The target is Galectin-1 from Coprinopsis cinerea.

Target sequence: MLYHLFVNNQIKLQDDFKAEAVATIRSSVFNSKGGTTVFNFLSAGENILLHISIRPGENAIVFNSRTKGGAWGPEERVPYAGKFKGPNPSITVLDHGDRFQILFDNATAIYYTKRIKENAAAIAYSAENSLFSSPVTVDIHGLLPPLPPA

Starting binder sequence: MSVRERIKEYARELIEVLSSEASEKEQIEAAERFFSRQEILENLPPEAEEYFRRAFRYALRAEGRGEFNERAKKAIKRELEKLLEALS

Modelled complex:
Amino acid sequence: MLYHLFVNNQIKLQDDFKAEAVATIRSSVFNSKGGTTVFNFLSAGENILLHISIRPGENAIVFNSRTKGGAWGPEERVPYAGKFKGPNPSITVLDHGDRFQILFDNATAIYYTKRIKENAAAIAYSAENSLFSSPVTVDIHGLLPPLPPA
Amino acid sequence: MSVRERIKEYARELIEVLSSEASEKEQIEAAERFFSRQEILENLPPEAEEYFRRAFRYALRAEGRGEFNERAKKAIKRELEKLLEALS
């Protein structure tokens, strides 16, 4: 399923994002002078299941979760430097059931253990001066075909 | 050598590593290098994109689930062979 997600907006997913799903967010530009750029995977109840905050000024990408109206949990961080290497940045999130695998430009940055055991119903995009295009494309694929016999 | 031919060479190199006695760690690292290579990402022709993405998703699933085994490598290699054919 292909979506167009404009900055400071969100998309409602046609089907829940759940185990075996892969979401790829692609930008047509890389604004290397951009500031903090955020993607949130949200439950139907607006819990932030996965918060991805790309912070060039801190040389960090920050991952967290919270329930609606609740406090943030402990931050998980990776360095920002070197994560986006070309003119068309991508962020891939693969739902493994118990954890998310998160990739930048197709290289794995982190395995993030789920803290809120819900499916995502929406994806939000926020920035004042985005690193990325508006819109970004969001391409969601379900389960891969079965592996061929050994 | 053209970009098309270089991409084919990179795909063959990954197939060779996945078919070798290299450790699982070395094979996973080779796959990541291939799938994240900017020259490929910027230049892959449309006719090869499906096979690249399928190979990548098989590799991600296998790595993330601790199932980077012969069955998974066979699936990855099958999609890389289709990629090579599409680039021929």

All structures and binding changes described here are computational predictions, not measurements.

## Design 1

Mutating the binder from F to Q at position 35 and R to E at position 71 makes predicted binding much weaker. Residue 35 keeps its backbone hydrogen bond to target N106. E71 still rests against target L147 but loses the arginine's hydrogen bonds to the L147 and P148 backbone, a plausible part of the cost.

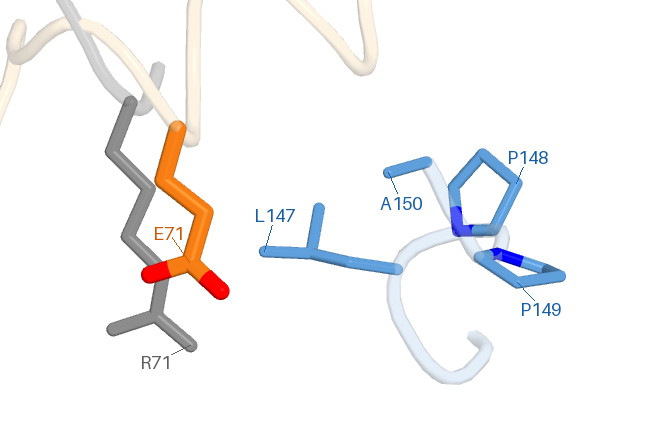
R to E at position 71 beside target L147 to A150, with the old side chain gray, the new one orange and target residues blue. Only one of the repeated predictions is pictured each time, with dashes for its possible hydrogen bonds; the description keeps to bonds found in a majority of the models.

## Design 2

With Q to T at position 38 and E to Y at position 42, predicted affinity is lower. The shorter T38 retains contact with target K85 but drops the hydrogen bond to D105. Y42 covers target G86 as well as P87, apparently without compensating.

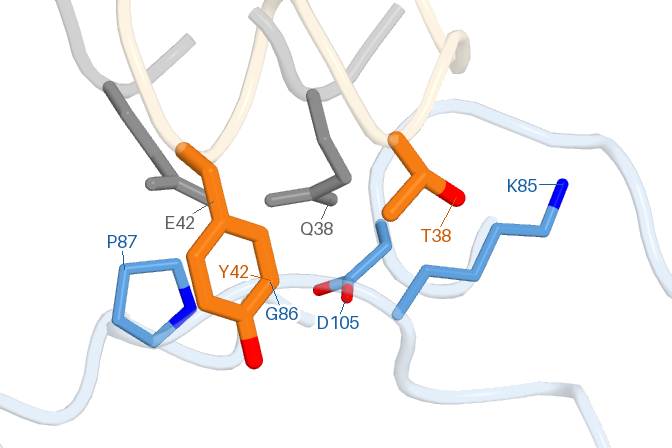
Q to T at position 38 and E to Y at position 42, near target K85, P87 and D105.

## Design 3

E to M at position 32 and K to R at position 74 give a much poorer predicted binder. M32 loses contact with target A107 and the backbone of T108. R74 exchanges a hydrogen bond to the target's P149 backbone for contact with A150. Either loss could matter.

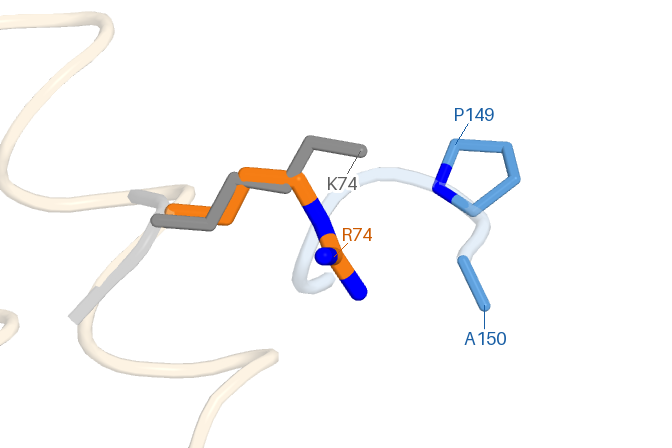
K to R at position 74, beside target P149 and A150.

## Design 4

Predicted binding is greatly reduced by F to A at position 52 and R to Y at position 65. F52 only grazes target N106, though its ring may support the binder's fold. Y65 lies against target H96 and L143 but, being neutral, cannot keep the arginine's salt bridge to E20.

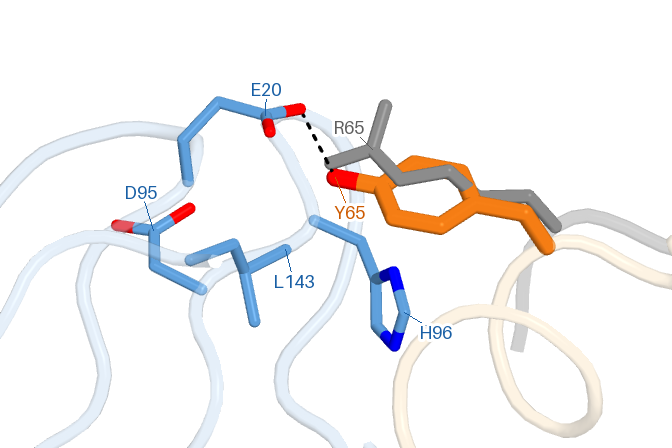
R to Y at position 65, near target E20, H96 and L143.

## Design 5

The single mutation Q to A at position 27 improves predicted binding. Neither residue makes steady contact with the target, so contacts do not explain the gain; alanine may stabilize the binder's second helix. A27 is carried forward in the running best.

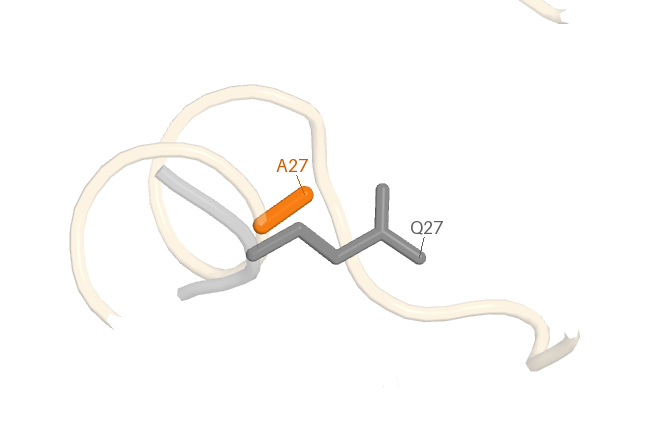
Q to A at position 27, with no target residue close enough to draw.

## Design 6

After F to L at position 56 and L to Q at position 60, predicted affinity is much lower. Both sit in the binder's fourth helix. L56 no longer reaches target L103, while Q60 places a polar amide against target L94 and L103. This patch probably prefers fuller hydrophobic cover.

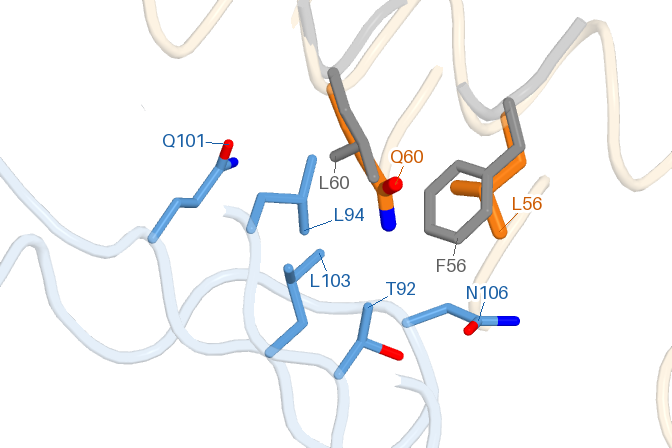
F to L at position 56 and L to Q at position 60, near target L94, L103 and N106.

## Design 7

Combining Q to R at position 38 with L to I at position 60 strengthens predicted binding. R38 adds a hydrogen bond to the backbone of target K85. I60 preserves packing against target L94 and L103, and its backbone now bonds to Q101. Either may contribute, and both enter the running best.

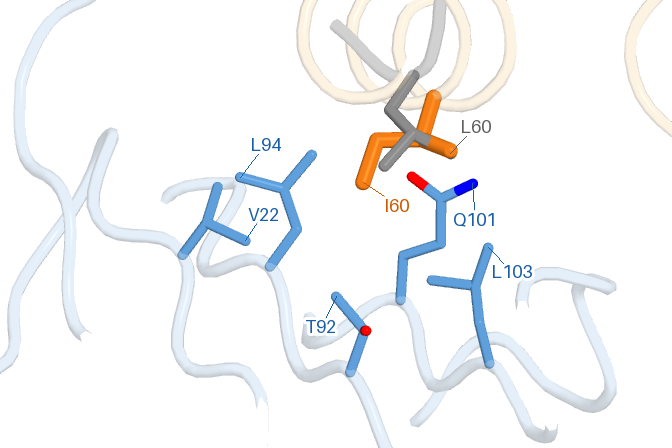
L to I at position 60, near target L94, Q101 and L103.

## Design 8

R to Y at position 57 and A to E at position 75 lower predicted affinity. Y57 keeps target H141 and L144 and adds V22 and a hydrogen bond to T24. E75 shifts contact from target P148 to L147, where a carboxylate beside a nonpolar side chain may outweigh those additions.

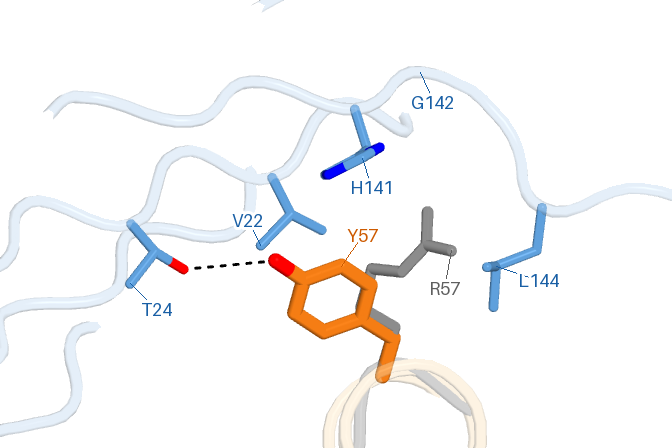
R to Y at position 57, among target V22, T24, H141 and L144.

## Design 9

With R to G at position 38 and R to W at position 71, predicted binding is essentially unchanged. G38 gives up target K85. W71 loses the hydrogen bonds to the target backbone but lies against L147, P149 and A150, so its broad ring may offset the losses. Neither mutation is kept.

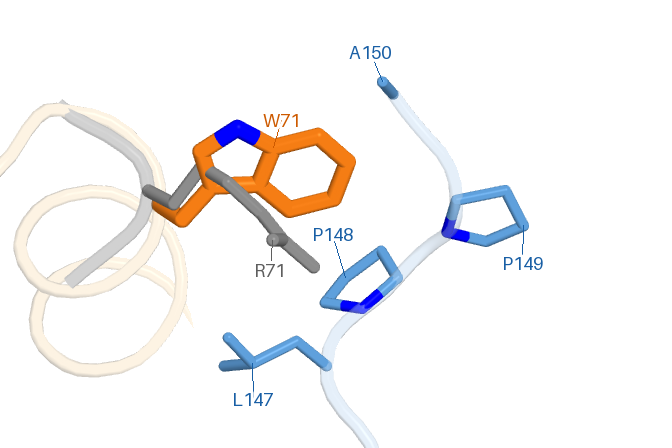
R to W at position 71, along target L147 to A150.

## Design 10

Predicted binding is far weaker with E to H at position 63 and A to V at position 75. H63 loses the glutamate's hydrogen bonds to target T108 and Y111. V75 meets target L147 instead of P148, and binder K74 loses its hold on target P148 and P149, suggesting that added bulk displaces the target's tail.

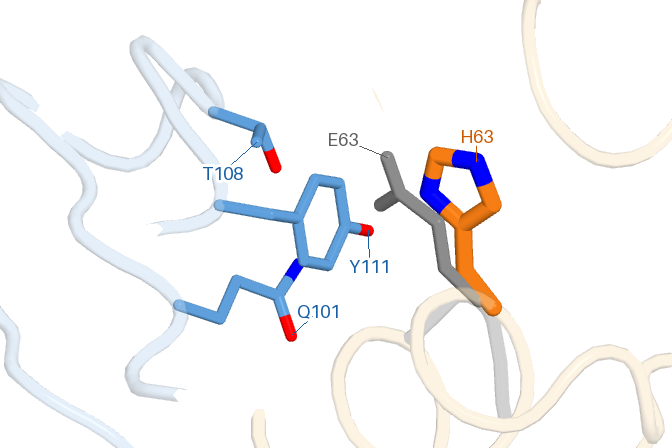
E to H at position 63, near target Q101, T108 and Y111.

## Design 11

S to T at position 36 and E to D at position 42 yield a better predicted binder. T36, with its extra methyl group, touches target A107 as well as N106, while the shorter D42 largely withdraws from target P87. Binder R38 gains a salt bridge to target D105, although binder E32 loses its contacts with target A107 and T108. Both mutations join the running best, their contributions unresolved.

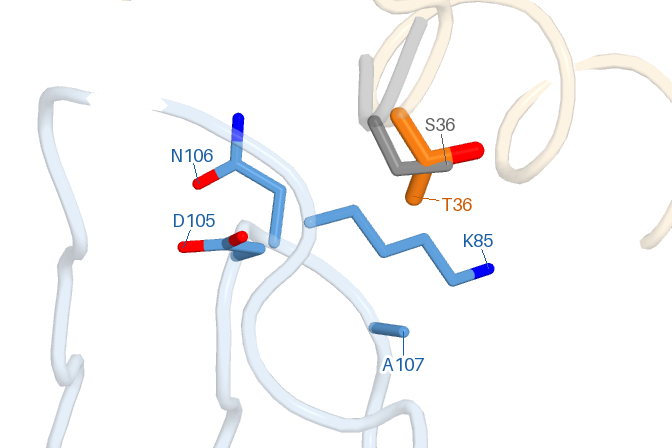
S to T at position 36, beside target D105, N106 and A107.

## Design 12

Introducing R to W at position 57 and G to E at position 64 sharply reduces predicted binding. W57 keeps the arginine's partners, and E64 replaces a backbone hydrogen bond to target R99 with a salt bridge. The contacts offer little explanation; position 64 may have little room for a side chain.

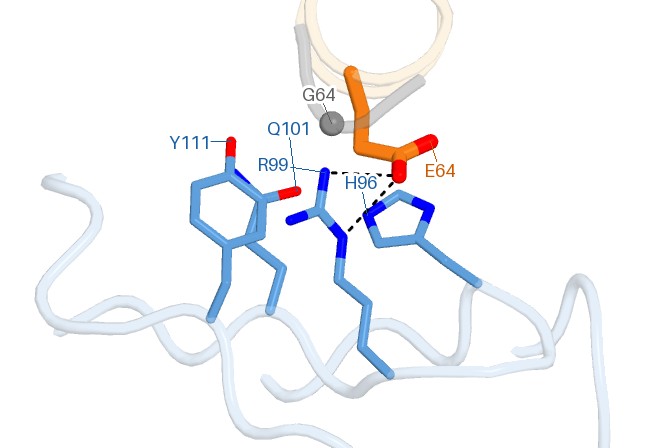
G to E at position 64, near target H96, R99 and Y111.

## Design 13

Predicted affinity is lower with R to H at position 38 and F to M at position 56. H38 stays against target K85 but lacks the salt bridge to D105. M56 retains target N106 and loses T92 and L103, suggesting that a flexible chain fills this site less well than a ring.

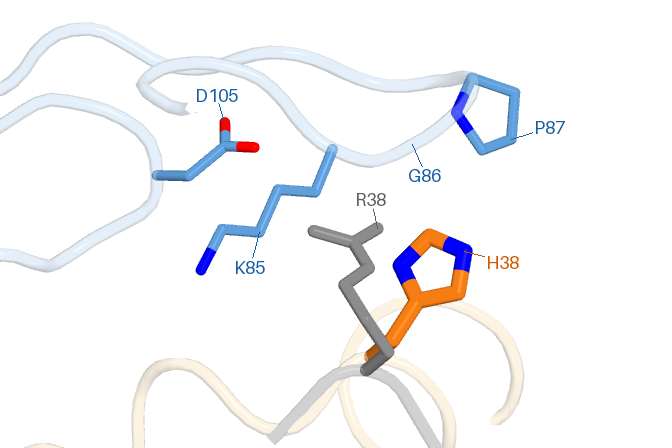
R to H at position 38, near target K85 and D105.

## Design 14

R to A at position 38 together with K to R at position 74 weakens predicted binding. A38 reaches neither target K85 nor D105. R74 preserves the lysine's contacts and adds target A150, making position 38 the likelier cause, although R74 is never tested alone.

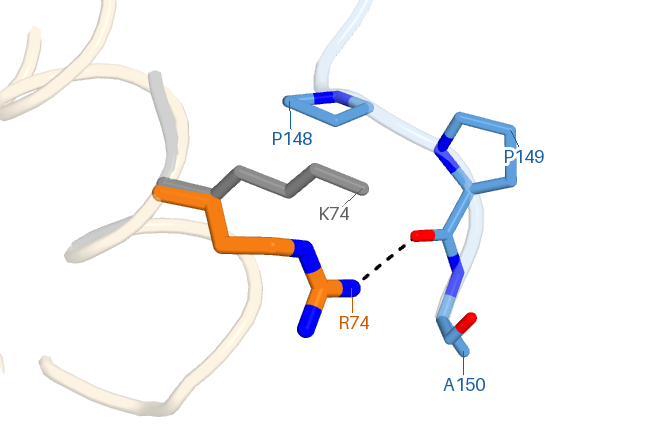
K to R at position 74, beside target P148, P149 and A150.

## Design 15

The design with I to L at position 60 and E to A at position 63 is a much poorer predicted binder. L60 still covers target L94 and L103 but loses its backbone hydrogen bond to Q101. A63 removes only glancing contacts with target Q101, T108 and Y111, so the size of the drop is not fully explained.

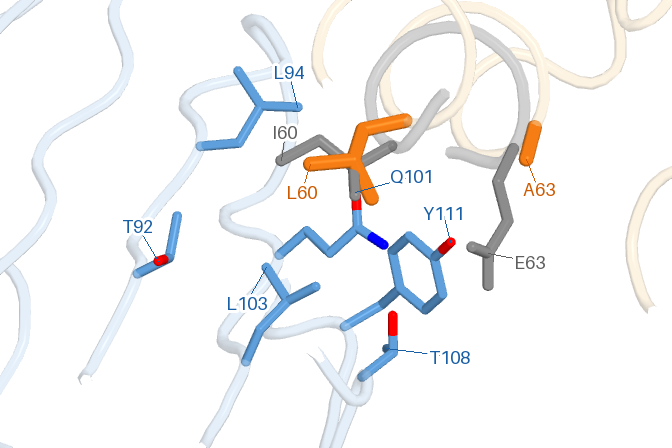
I to L at position 60 and E to A at position 63, near target L94, Q101, L103 and Y111.

## Design 16

On its own, G to Y at position 64 reduces predicted binding. Y64 contacts target H96 and Y111 and hydrogen-bonds to D98 and R99, but binder I60 loses its bond to target Q101. As in design 12, a side chain here may hinder the helix's close approach.

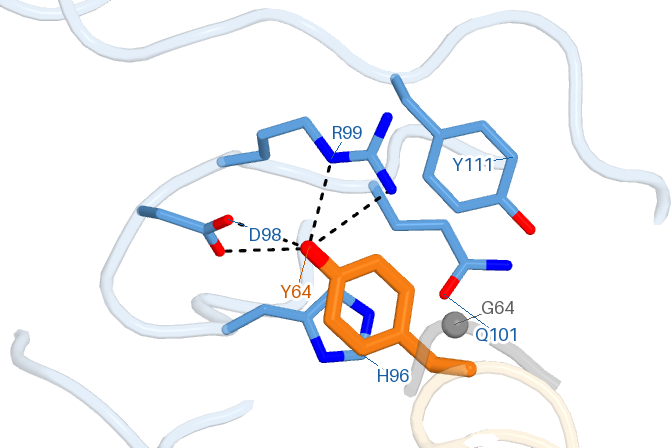
G to Y at position 64, among target H96, D98, R99 and Y111.

## Design 17

Following R to L at position 57 and R to D at position 65, predicted binding is weaker. L57 keeps target V22 but loses H141 and L144. D65 hydrogen-bonds to target H96, probably a poor exchange for the salt bridge to E20 that the charge reversal removes.

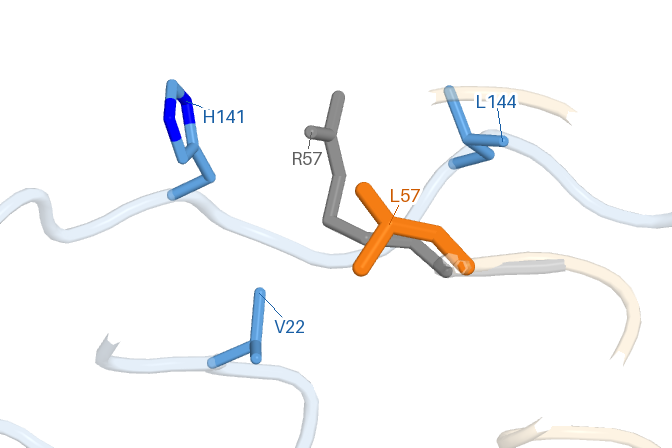
R to L at position 57, near target V22, H141 and L144.

## Design 18

Pairing R to G at position 53 with I to L at position 60 lowers predicted affinity. G53 removes a like-charge approach to target R26, but also the packing there, and glycine may loosen the helix. L60 again lacks the backbone hydrogen bond to target Q101.

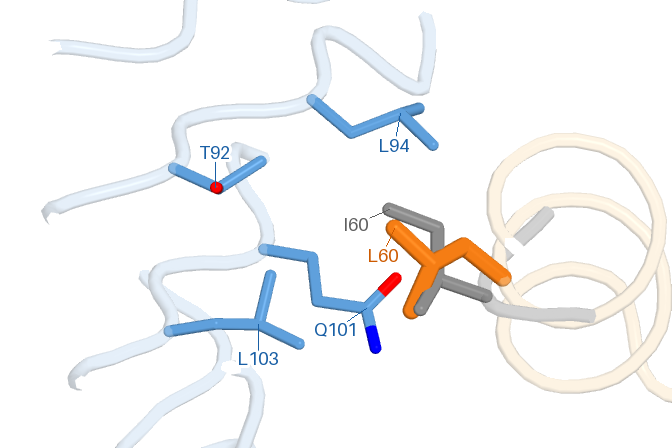
I to L at position 60, near target L94, Q101 and L103.

## Final design and target preferences

Design 11 is the overall best, with much stronger predicted binding than the start. It carries A27, T36, R38, D42 and I60.

Final binder sequence: MSVRERIKEYARELIEVLSSEASEKEAIEAAERFFTRREILDNLPPEAEEYFRRAFRYAIRAEGRGEFNERAKKAIKRELEKLLEALS

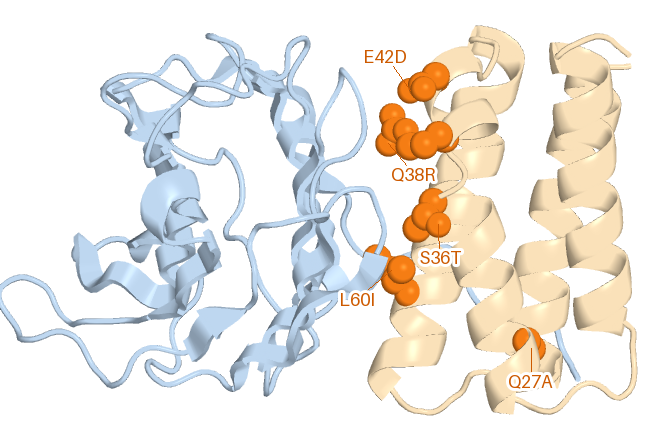
The final complex, with the target pale blue, the binder pale orange and side chains that differ from the start as orange spheres.

The predictions favor a hydrophobic center on the binder's fourth helix: aromatic F56 and branched I60 over the target's L94 and L103 patch. Beside it, they favor glycine at position 64 and long, basic side chains, with binder R57 spanning target V22, H141 and L144, and binder R61 and R65 pairing with target E20.

On one flank, binder T36 and R38 offer compact packing and a positive charge to the target loop from D105 to A107. On the other, binder Y58, R71 and K74 donate hydrogen bonds to the backbone of the target's proline-rich tail, with small A75 alongside. Away from the interface, alanine is favored at binder position 27.

The predictions disfavor smaller side chains at binder position 56, polarity at 60, bulk at 64 or 75, replacement of E63, and loss of positive charge at 65. Extra contacts alone do not ensure higher predicted affinity. Only positions 27 and 64 are mutated singly, so the other preferences are inferred from paired mutations or modelled contacts.